# Side-chain changes in a minibinder against a Kribbella transglutaminase superfamily protein

The target was a transglutaminase superfamily protein from Kribbella sp. VKM Ac-2568.

Target sequence, possibly a single domain: MSVTETSAPADIETTLREKILAMPSSTLDEYRERLETKGWSPDTMHRDFRAQCPVDAAPSHGQCGVSSFWLIEKLQVDHGLEAAYCYGDVLSAEDRSPIVARHCWVEVGGADDPDRVIVDVTWDQVRGLNRASVLREPHADLMTHESIDYAARIRLSRDELSTDPSFWDRFILLKEALREDVSDLST

Starting binder: MEELEKYLKKLSDDELKEFFEDHLDYVVEETGEDVSSTKKKNPEAYEIFLLIMRLMKERGIYF

The predicted pose of the binder on its target:
């Protein structure tokens, strides 16, 4: 590989997409395992979901926001990967009916890029208990292969998320359960 | 914007969250894009989004 070719990173979004796609699946699976076995509790669950927790709820029930917030930090700290926190709906691509409303996930790549990569460590909410718990797929491929549209209504950068970490009390609790330093959030 | 802020401050937590969800839906219907991407096309809708976010943060509620 020529060193001179690396001097033209004008398409930063392509570089980010390539990095997340090259990441070993075991890295994301390990992140999910830590969240599920050590991180999540009733206190990290979104309060609206805590009040209404069905007997057969997915293991990630009510945890998609706190987990997506945590994942963005991990991607930046461990891998130097910038990503967006997304809030919106997971819709059927066929008829636009909601599969999961008010869902949170992570995107890598530009908002206008059909090849932006969806990363969802709470995918069991979307496809049920007998499917993979972690999703990493270009948005266009999800539309084609799964007939699913991750339709963001909000996209926030890591910087926008971290301007006031006290707003995200559940994230603090998650970090404490994982025995991670929360003091770095203020910068 | 001051009259809207006064109105929103009178809402309960649940009412403010529903206003927020309705505003997000309005922006997607109007522009086809998320609210963060609409700053140039509809700056007033973007400013309303920021206002609601601030008011929710002051109450300690979040989406």
């Amino acid at each position: 590989m020529s060193v001179t070719e690396t001097s033209a990173p004008a398409d930063i979004e392509t570089t980010l997409r390539e990095k997340i796609l090259a990441m070993p699946s075991s890295t994301l699976d390990e992140y999910r395992e830590r969240l599920e076995t050590k991180g999540w509790s009733p206190d990290t669950m979104h309060r609206d979901f805590r009040a209404q927790c069905p007997v057969d709820a997915a293991p990630s029930h009510g945890q998609c926001g706190v987990s997506s917030f945590w994942l963005i930090e991990k991607l930046q700290v461990d891998h130097g990967l910038e990503a967006a926190y997304c809030y919106g709906d997971v819709l059927s691509a066929e008829d636009r009916s909601p599969i999961v409303a008010r869902h949170c996930w992570v995107e890598v790549g530009g908002a206008d890029d059909p090849d932006r990569v969806i990363v969802d460590v709470t995918w069991d909410q979307v496809r049920g208990l007998n499917r993979a718990s972690v999703l990493r797929e270009p948005h266009a491929d999800l539309m084609t292969h799964e007939s699913i549209d991750y339709a963001a209504r909000i996209r926030l950068s890591r910087d926008e998320l971290s301007t006031d970490p006290s707003f995200w009390d559940r994230f603090i609790l998650l970090k404490e359960a994982l025995r991670e330093d929360v003091s770095d959030l203020s910068t | 914007m001051e009259e809207l802020e006064k109105y929103l401050k009178k809402l309960s937590d649940d009412e403010l969250k529903e206003f927020f969800e309705d505003h997000l839906d309005y922006v997607v219907e109007e522009t086809g894009e998320d609210v963060s991407s609409t700053k140039k096309k509809n700056p007033e809708a973007y400013e309303i989004f920021l206002l609601i976010m601030r008011l929710m943060k002051e109450r300690g509620i979040y989406f």

All structures and binding outcomes here were computed predictions, not measurements.

## Step 1: L to I at position 24

The starting binder was the first template, meaning the best design so far. Its L24, in helix 2, rested against target Y87, R153 and I154. Compared with the template, isoleucine produced looser predicted binding. It touched the same three residues, so the contacts did not explain the loss.

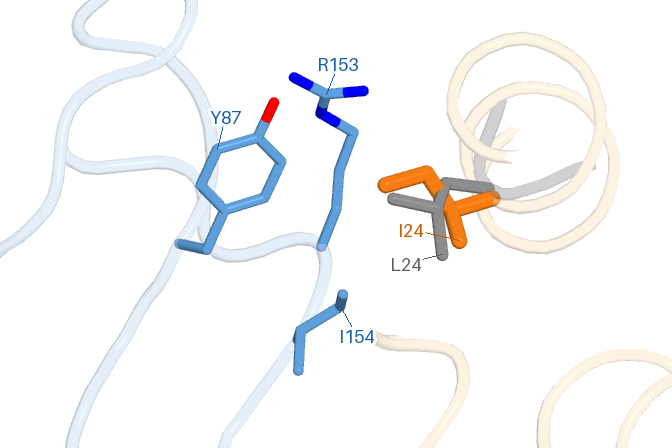
L to I at position 24, with the old side chain gray, the new one orange, and target Y87, R153 and I154 blue. In every panel, a dashed line is a polar contact in that particular model; a bond that most other predictions lack is treated as absent in the text.

## Step 2: E to V at position 21

Binder E21, in helix 2, hydrogen-bonded to target Y87 and formed salt bridges with R102 and R153. With valine in place, the binder was predicted to bind far worse. It could not be placed reliably, probably because valine offers neither charge nor a side-chain hydrogen bond.

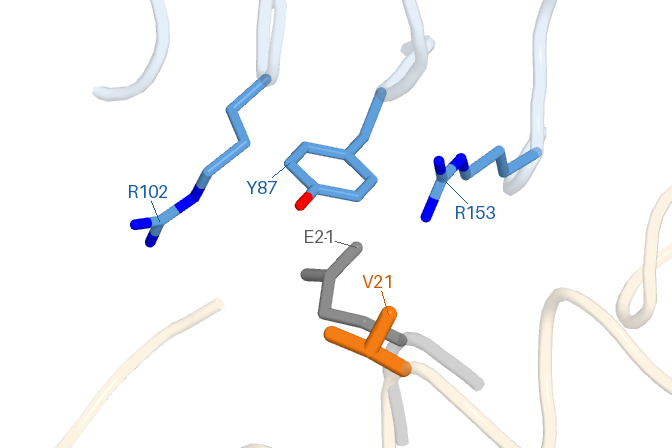
E to V at position 21, with target Y87, R102 and R153.

## Step 3: F to M at position 20

Binder F20, in helix 2, lay against target I154. The change to methionine reduced predicted binding. M20 made no lasting contact, and binder D34 also lost touch with I154. A rigid ring may have covered this hydrophobic spot better than a flexible chain.

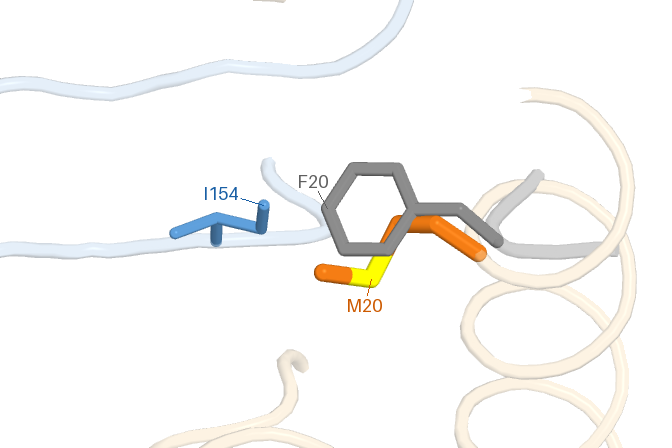
F to M at position 20, with target I154.

## Step 4: E to R at position 18

Binder E18, in helix 2, had no stable partner on the target. Calculations indicated that arginine was roughly neutral toward complex formation. It found no partner either, which probably made the charge reversal harmless. The template was retained.

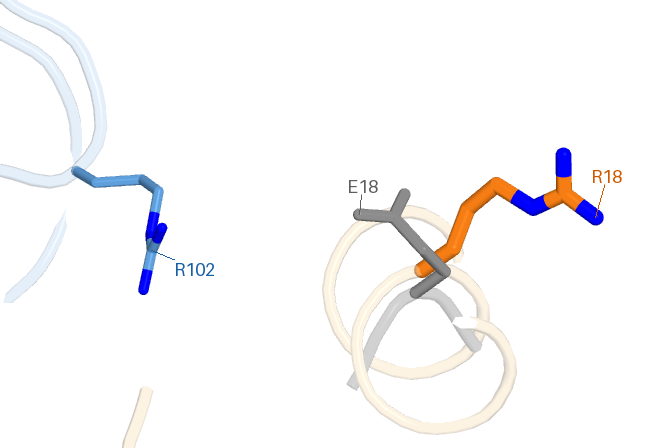
E to R at position 18, with target R102.

## Step 5: L to M at position 24, F to Y at 49, F to W at 63

Binder L24, F49 in helix 4 and the terminal F63 all touched target I154, with F63 also meeting target Y85 and Y87. The bottom line was much poorer predicted binding. M24 kept the leucine's partners, Y49 only grazed target L156, and W63 gained target H46, L156 and F167 but lost Y85. Larger aromatics may have disturbed the cluster, though no change was isolated.

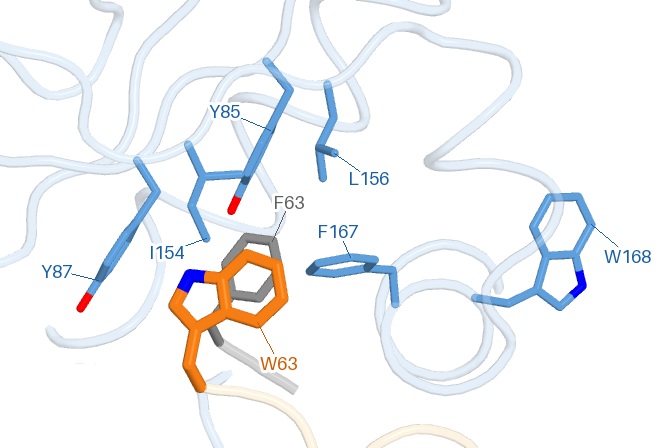
F to W at position 63, with target Y85, Y87, I154, L156 and F167.

## Step 6: F to E at position 63

Binder F63 sat against target Y85, Y87 and I154. Relative to the template, glutamate produced far looser predicted binding. No dependable arrangement emerged, plausibly because burying a charge in this largely nonpolar patch is costly.

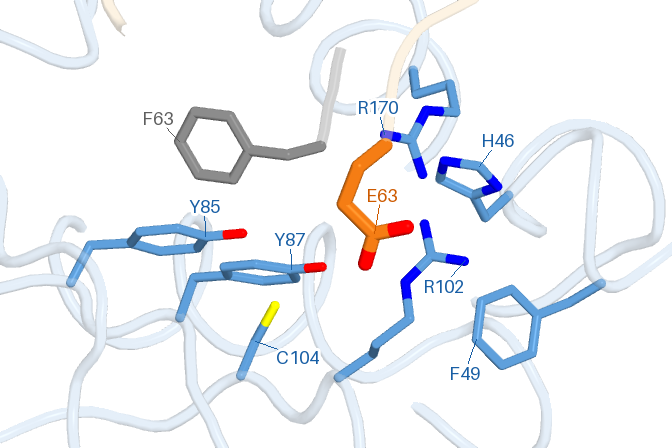
F to E at position 63, with target H46, Y85, Y87 and R102.

## Step 7: D to N at position 34, M to Q at 53, Y to V at 62

In the binder's loops, D34 formed a salt bridge with target R155, and Y62 touched target F167, W168 and R170. Binder M53, in helix 4, brushed target L156. With these changes, the binder was expected to bind far worse. Its placement became uncertain, and lost charge or lost hydrophobic surface could each have contributed.

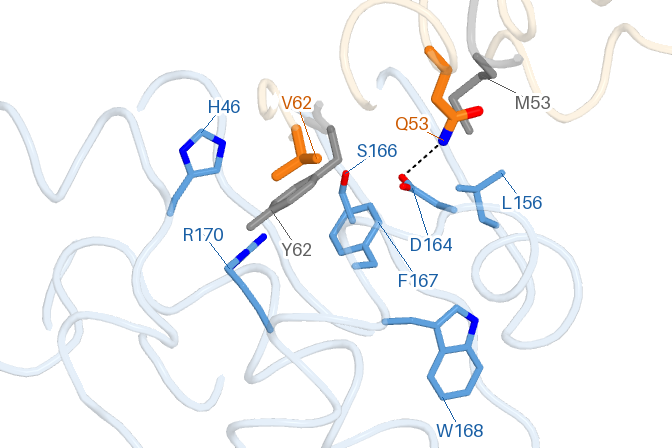
Y to V at position 62 and M to Q at 53, with target L156, F167, W168 and R170.

## Step 8: E to L at position 18

Binder E18 held no steady contact with the target. Leucine did essentially nothing to predicted binding and was not kept. Like arginine, it engaged nothing, suggesting that this position lay outside the working interface.

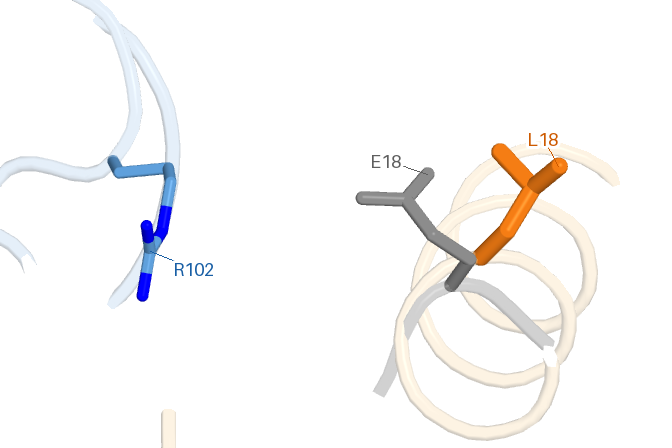
E to L at position 18, with target R102.

## Step 9: E to P at position 21

Binder E21 linked helix 2 to target Y87, R102 and R153. Calculations indicated that proline strongly disfavored complex formation. They gave no trustworthy binding mode. Proline removed the carboxylate and may also have distorted the helix.

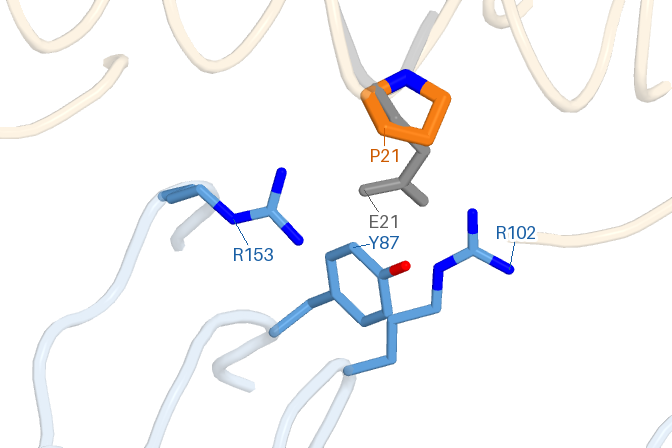
E to P at position 21, laid onto the earlier design's pose, with target Y87, R102 and R153.

## Step 10: E to D at position 21, D to A at 34, M to G at 56

Binder E21 paired with target R102 and R153, and binder D34 with target R155, while M56 in helix 4 skimmed target F167. The net result was much poorer predicted binding. The complex was poorly defined. Aspartate's shorter reach, alanine's lack of charge and glycine's tendency to loosen helices were all possible causes.

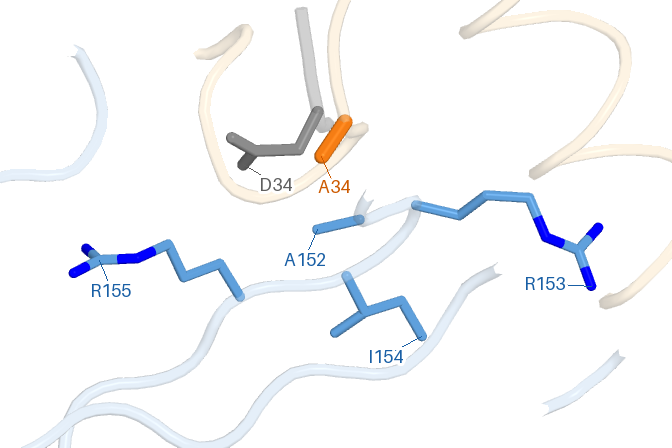
D to A at position 34, with target A152, R153, I154 and R155.

## Step 11: D to S at position 34, L to V at 51, K to Y at 57

Binder D34 and K57 formed salt bridges with target R155 and D164, respectively. L51, in helix 4 with K57, had no regular target contact. Against the template, these changes produced far looser modelled binding. No reliable geometry was found, perhaps because two charge pairs disappeared together.

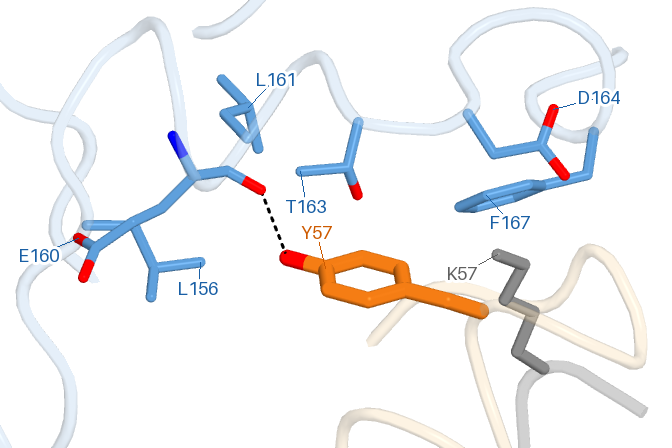
K to Y at position 57, with target E160, D164 and F167.

## Step 12: E to G at position 21

The carboxylate of binder E21 engaged target Y87, R102 and R153. With glycine there, the binder was predicted to bind far worse. Its position was again unresolved. Three very different single replacements had now fared alike, pointing to the missing glutamate as the shared cause.

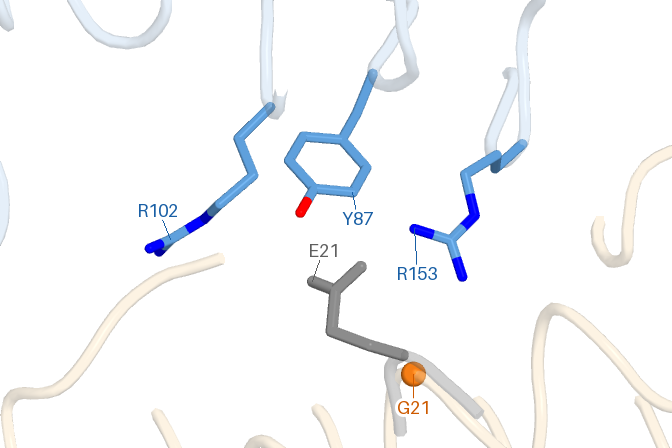
E to G at position 21, with target Y87, R102 and R153.

## Step 13: Y to D at position 62

Binder Y62 leaned on target F167, W168 and R170 and hydrogen-bonded to that arginine. Aspartate improved predicted binding, and this variant became the template. D62 formed a salt bridge with target R170, hydrogen-bonded to H46 through both backbone and side chain, and touched S166 and F167. These polar interactions apparently outweighed the lost aromatic packing.

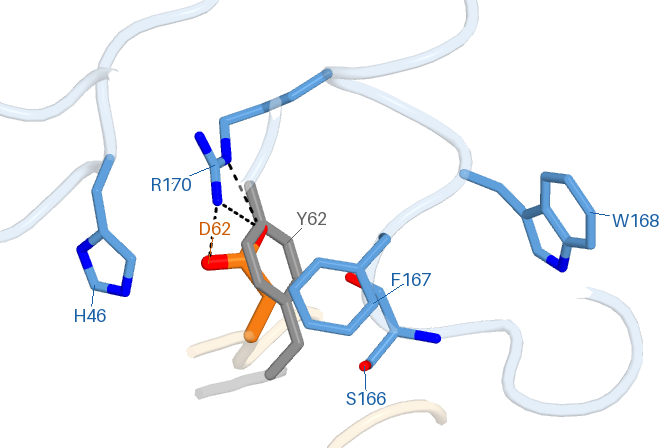
Y to D at position 62, with target H46, S166, F167, W168 and R170.

## Step 14: K to S at position 17, S to E at 36, F to L at 63

Binder K17, in helix 2, paired with target D48, and S36, in helix 3, hydrogen-bonded to the backbone of target R155. Binder F63 contacted target Y85, Y87, I154 and F167. Calculations indicated that the changes strongly disfavored complex formation. S17 lost the salt bridge, E36 sat near the like-charged target E160, and L63 no longer reached target I154. Binder D34 also lost its bridge to target R155. Any of these could have mattered.

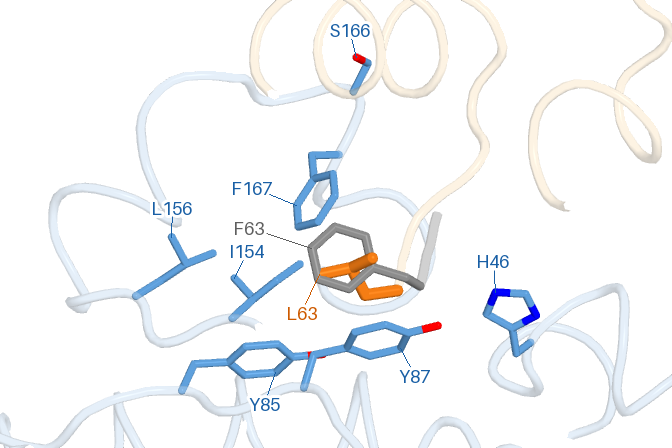
F to L at position 63, with target Y85, Y87, I154 and F167.

## Step 15: E to P at position 33

Binder E33, in a loop, had no persistent target contact. On balance, proline left predicted binding about the same, and the template stood. P33 nestled against target A152, R153 and I154, and both it and binder V35 made backbone hydrogen bonds to target R155. However, binder F20 lost target I154 and binder E21 lost target R102, so gains and losses may have cancelled.

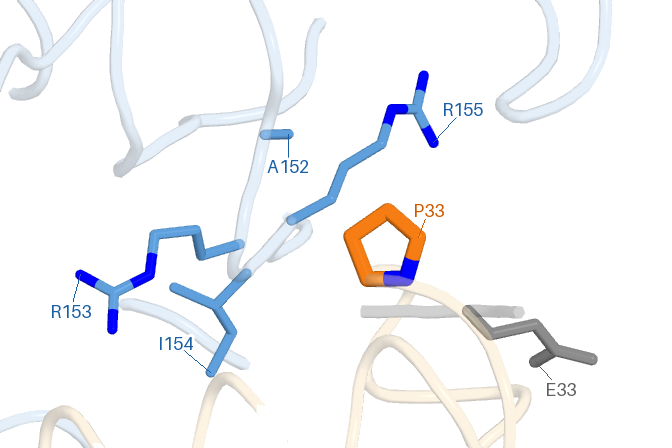
E to P at position 33, with the old binder laid onto the new pose beside target A152, R153, I154 and R155.

## Step 16: L to F at position 16, L to I at 24, E to P at 33

Binder L16, in helix 2, and E33 lacked stable target contacts, whereas L24 met target Y87, R153 and I154. Together the changes produced tighter predicted binding, and all three entered the template.

F16 made no steady target contact, I24 kept the leucine's partners, and P33 and V35 again paired with the backbone of target R155. Binder E21 lost its bridge to target R102 and its packing against Y87, but this time binder F20 held on to target I154. Since isoleucine alone had hurt and proline alone had been neutral, the gain may have come from F16 adjusting the binder's own packing or from the changes acting together.

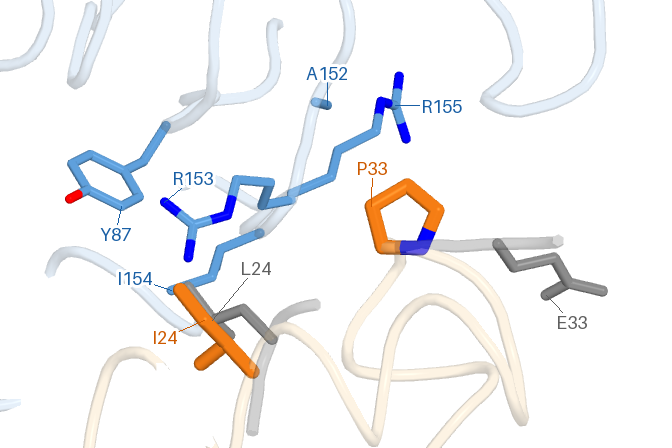
L to I at position 24 and E to P at 33, with target Y87, A152, R153, I154 and R155.

## Step 17: K to R at position 17, S to K at 37, F to W at 49

Binder K17 paired with target D48, S37 in helix 3 had no steady partner, and binder F49 touched target I154 and L156. With these changes, the binder was expected to bind about equally well, and they were not kept. R17 preserved the salt bridge but approached the positive target R102, K37 paired with target D112, and W49 lost target L156. The new interactions may merely have offset the costs.

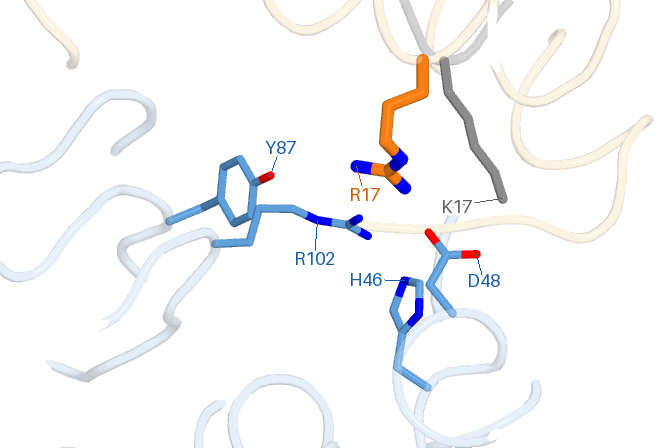
K to R at position 17, with target H46, D48, Y87 and R102.

## Step 18: D to Q at position 34, S to N at 36, D to R at 62

Binder D34 and D62 formed salt bridges with target R155 and R170, respectively, while binder S36 grazed target E160. The overall result was much poorer predicted binding. Both bridges vanished, as did the backbone bond from binder V35 to target R155, and N36 remained peripheral. R62 paired with target D169 but lay near R170. Poorer charge matching was a likely cause, though no single change could be blamed.

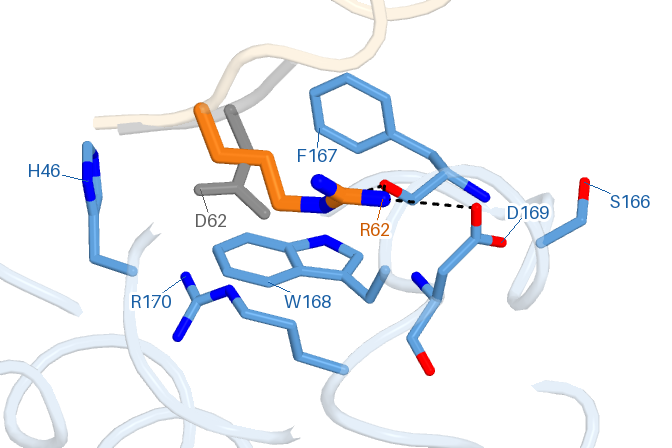
D to R at position 62, with target H46, F167, W168, D169 and R170.

## The final design and what the target wants

The best design came from step 16 and was predicted to bind far better than the start. It carried L to F at position 16, L to I at 24, E to P at 33 and Y to D at 62.

Final binder: MEELEKYLKKLSDDEFKEFFEDHIDYVVEETGPDVSSTKKKNPEAYEIFLLIMRLMKERGIDF

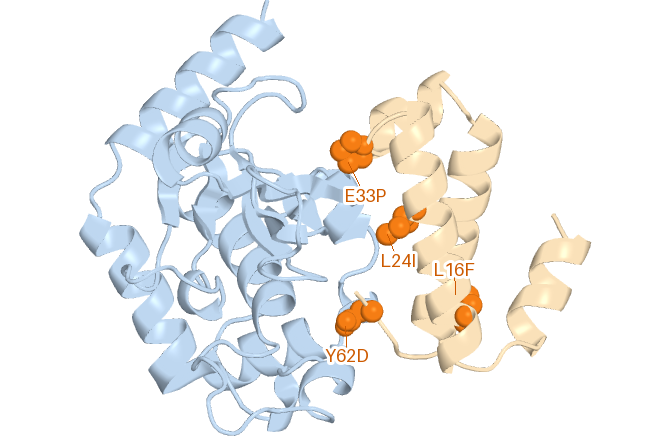
The final complex, with the target pale blue, the binder pale orange and side chains that differ from the start as orange spheres.

The predictions favored acidic binder residues facing the target's arginines: E21 and D25 at R153, D34 at R155, and D62 at R170. Single changes supported E21 and D62 directly, whereas D34 was altered only in combinations and D25 never. A positive residue at binder position 17 complemented target D48.

They also favored hydrophobic cover over target Y85, Y87 and I154, supplied by phenylalanines at binder positions 20, 49 and 63 and an aliphatic residue at 24. Binder P33 and V35 added backbone pairing with the target strand at R155, although P33 brought a gain only alongside F16 and I24.

Binder position 18 tolerated both replacements tried. The predictions argued against removing the glutamate at 21, giving up the ring at 20 or placing an acid at 63 and, less directly, against neutralizing 34 or making 62 positive.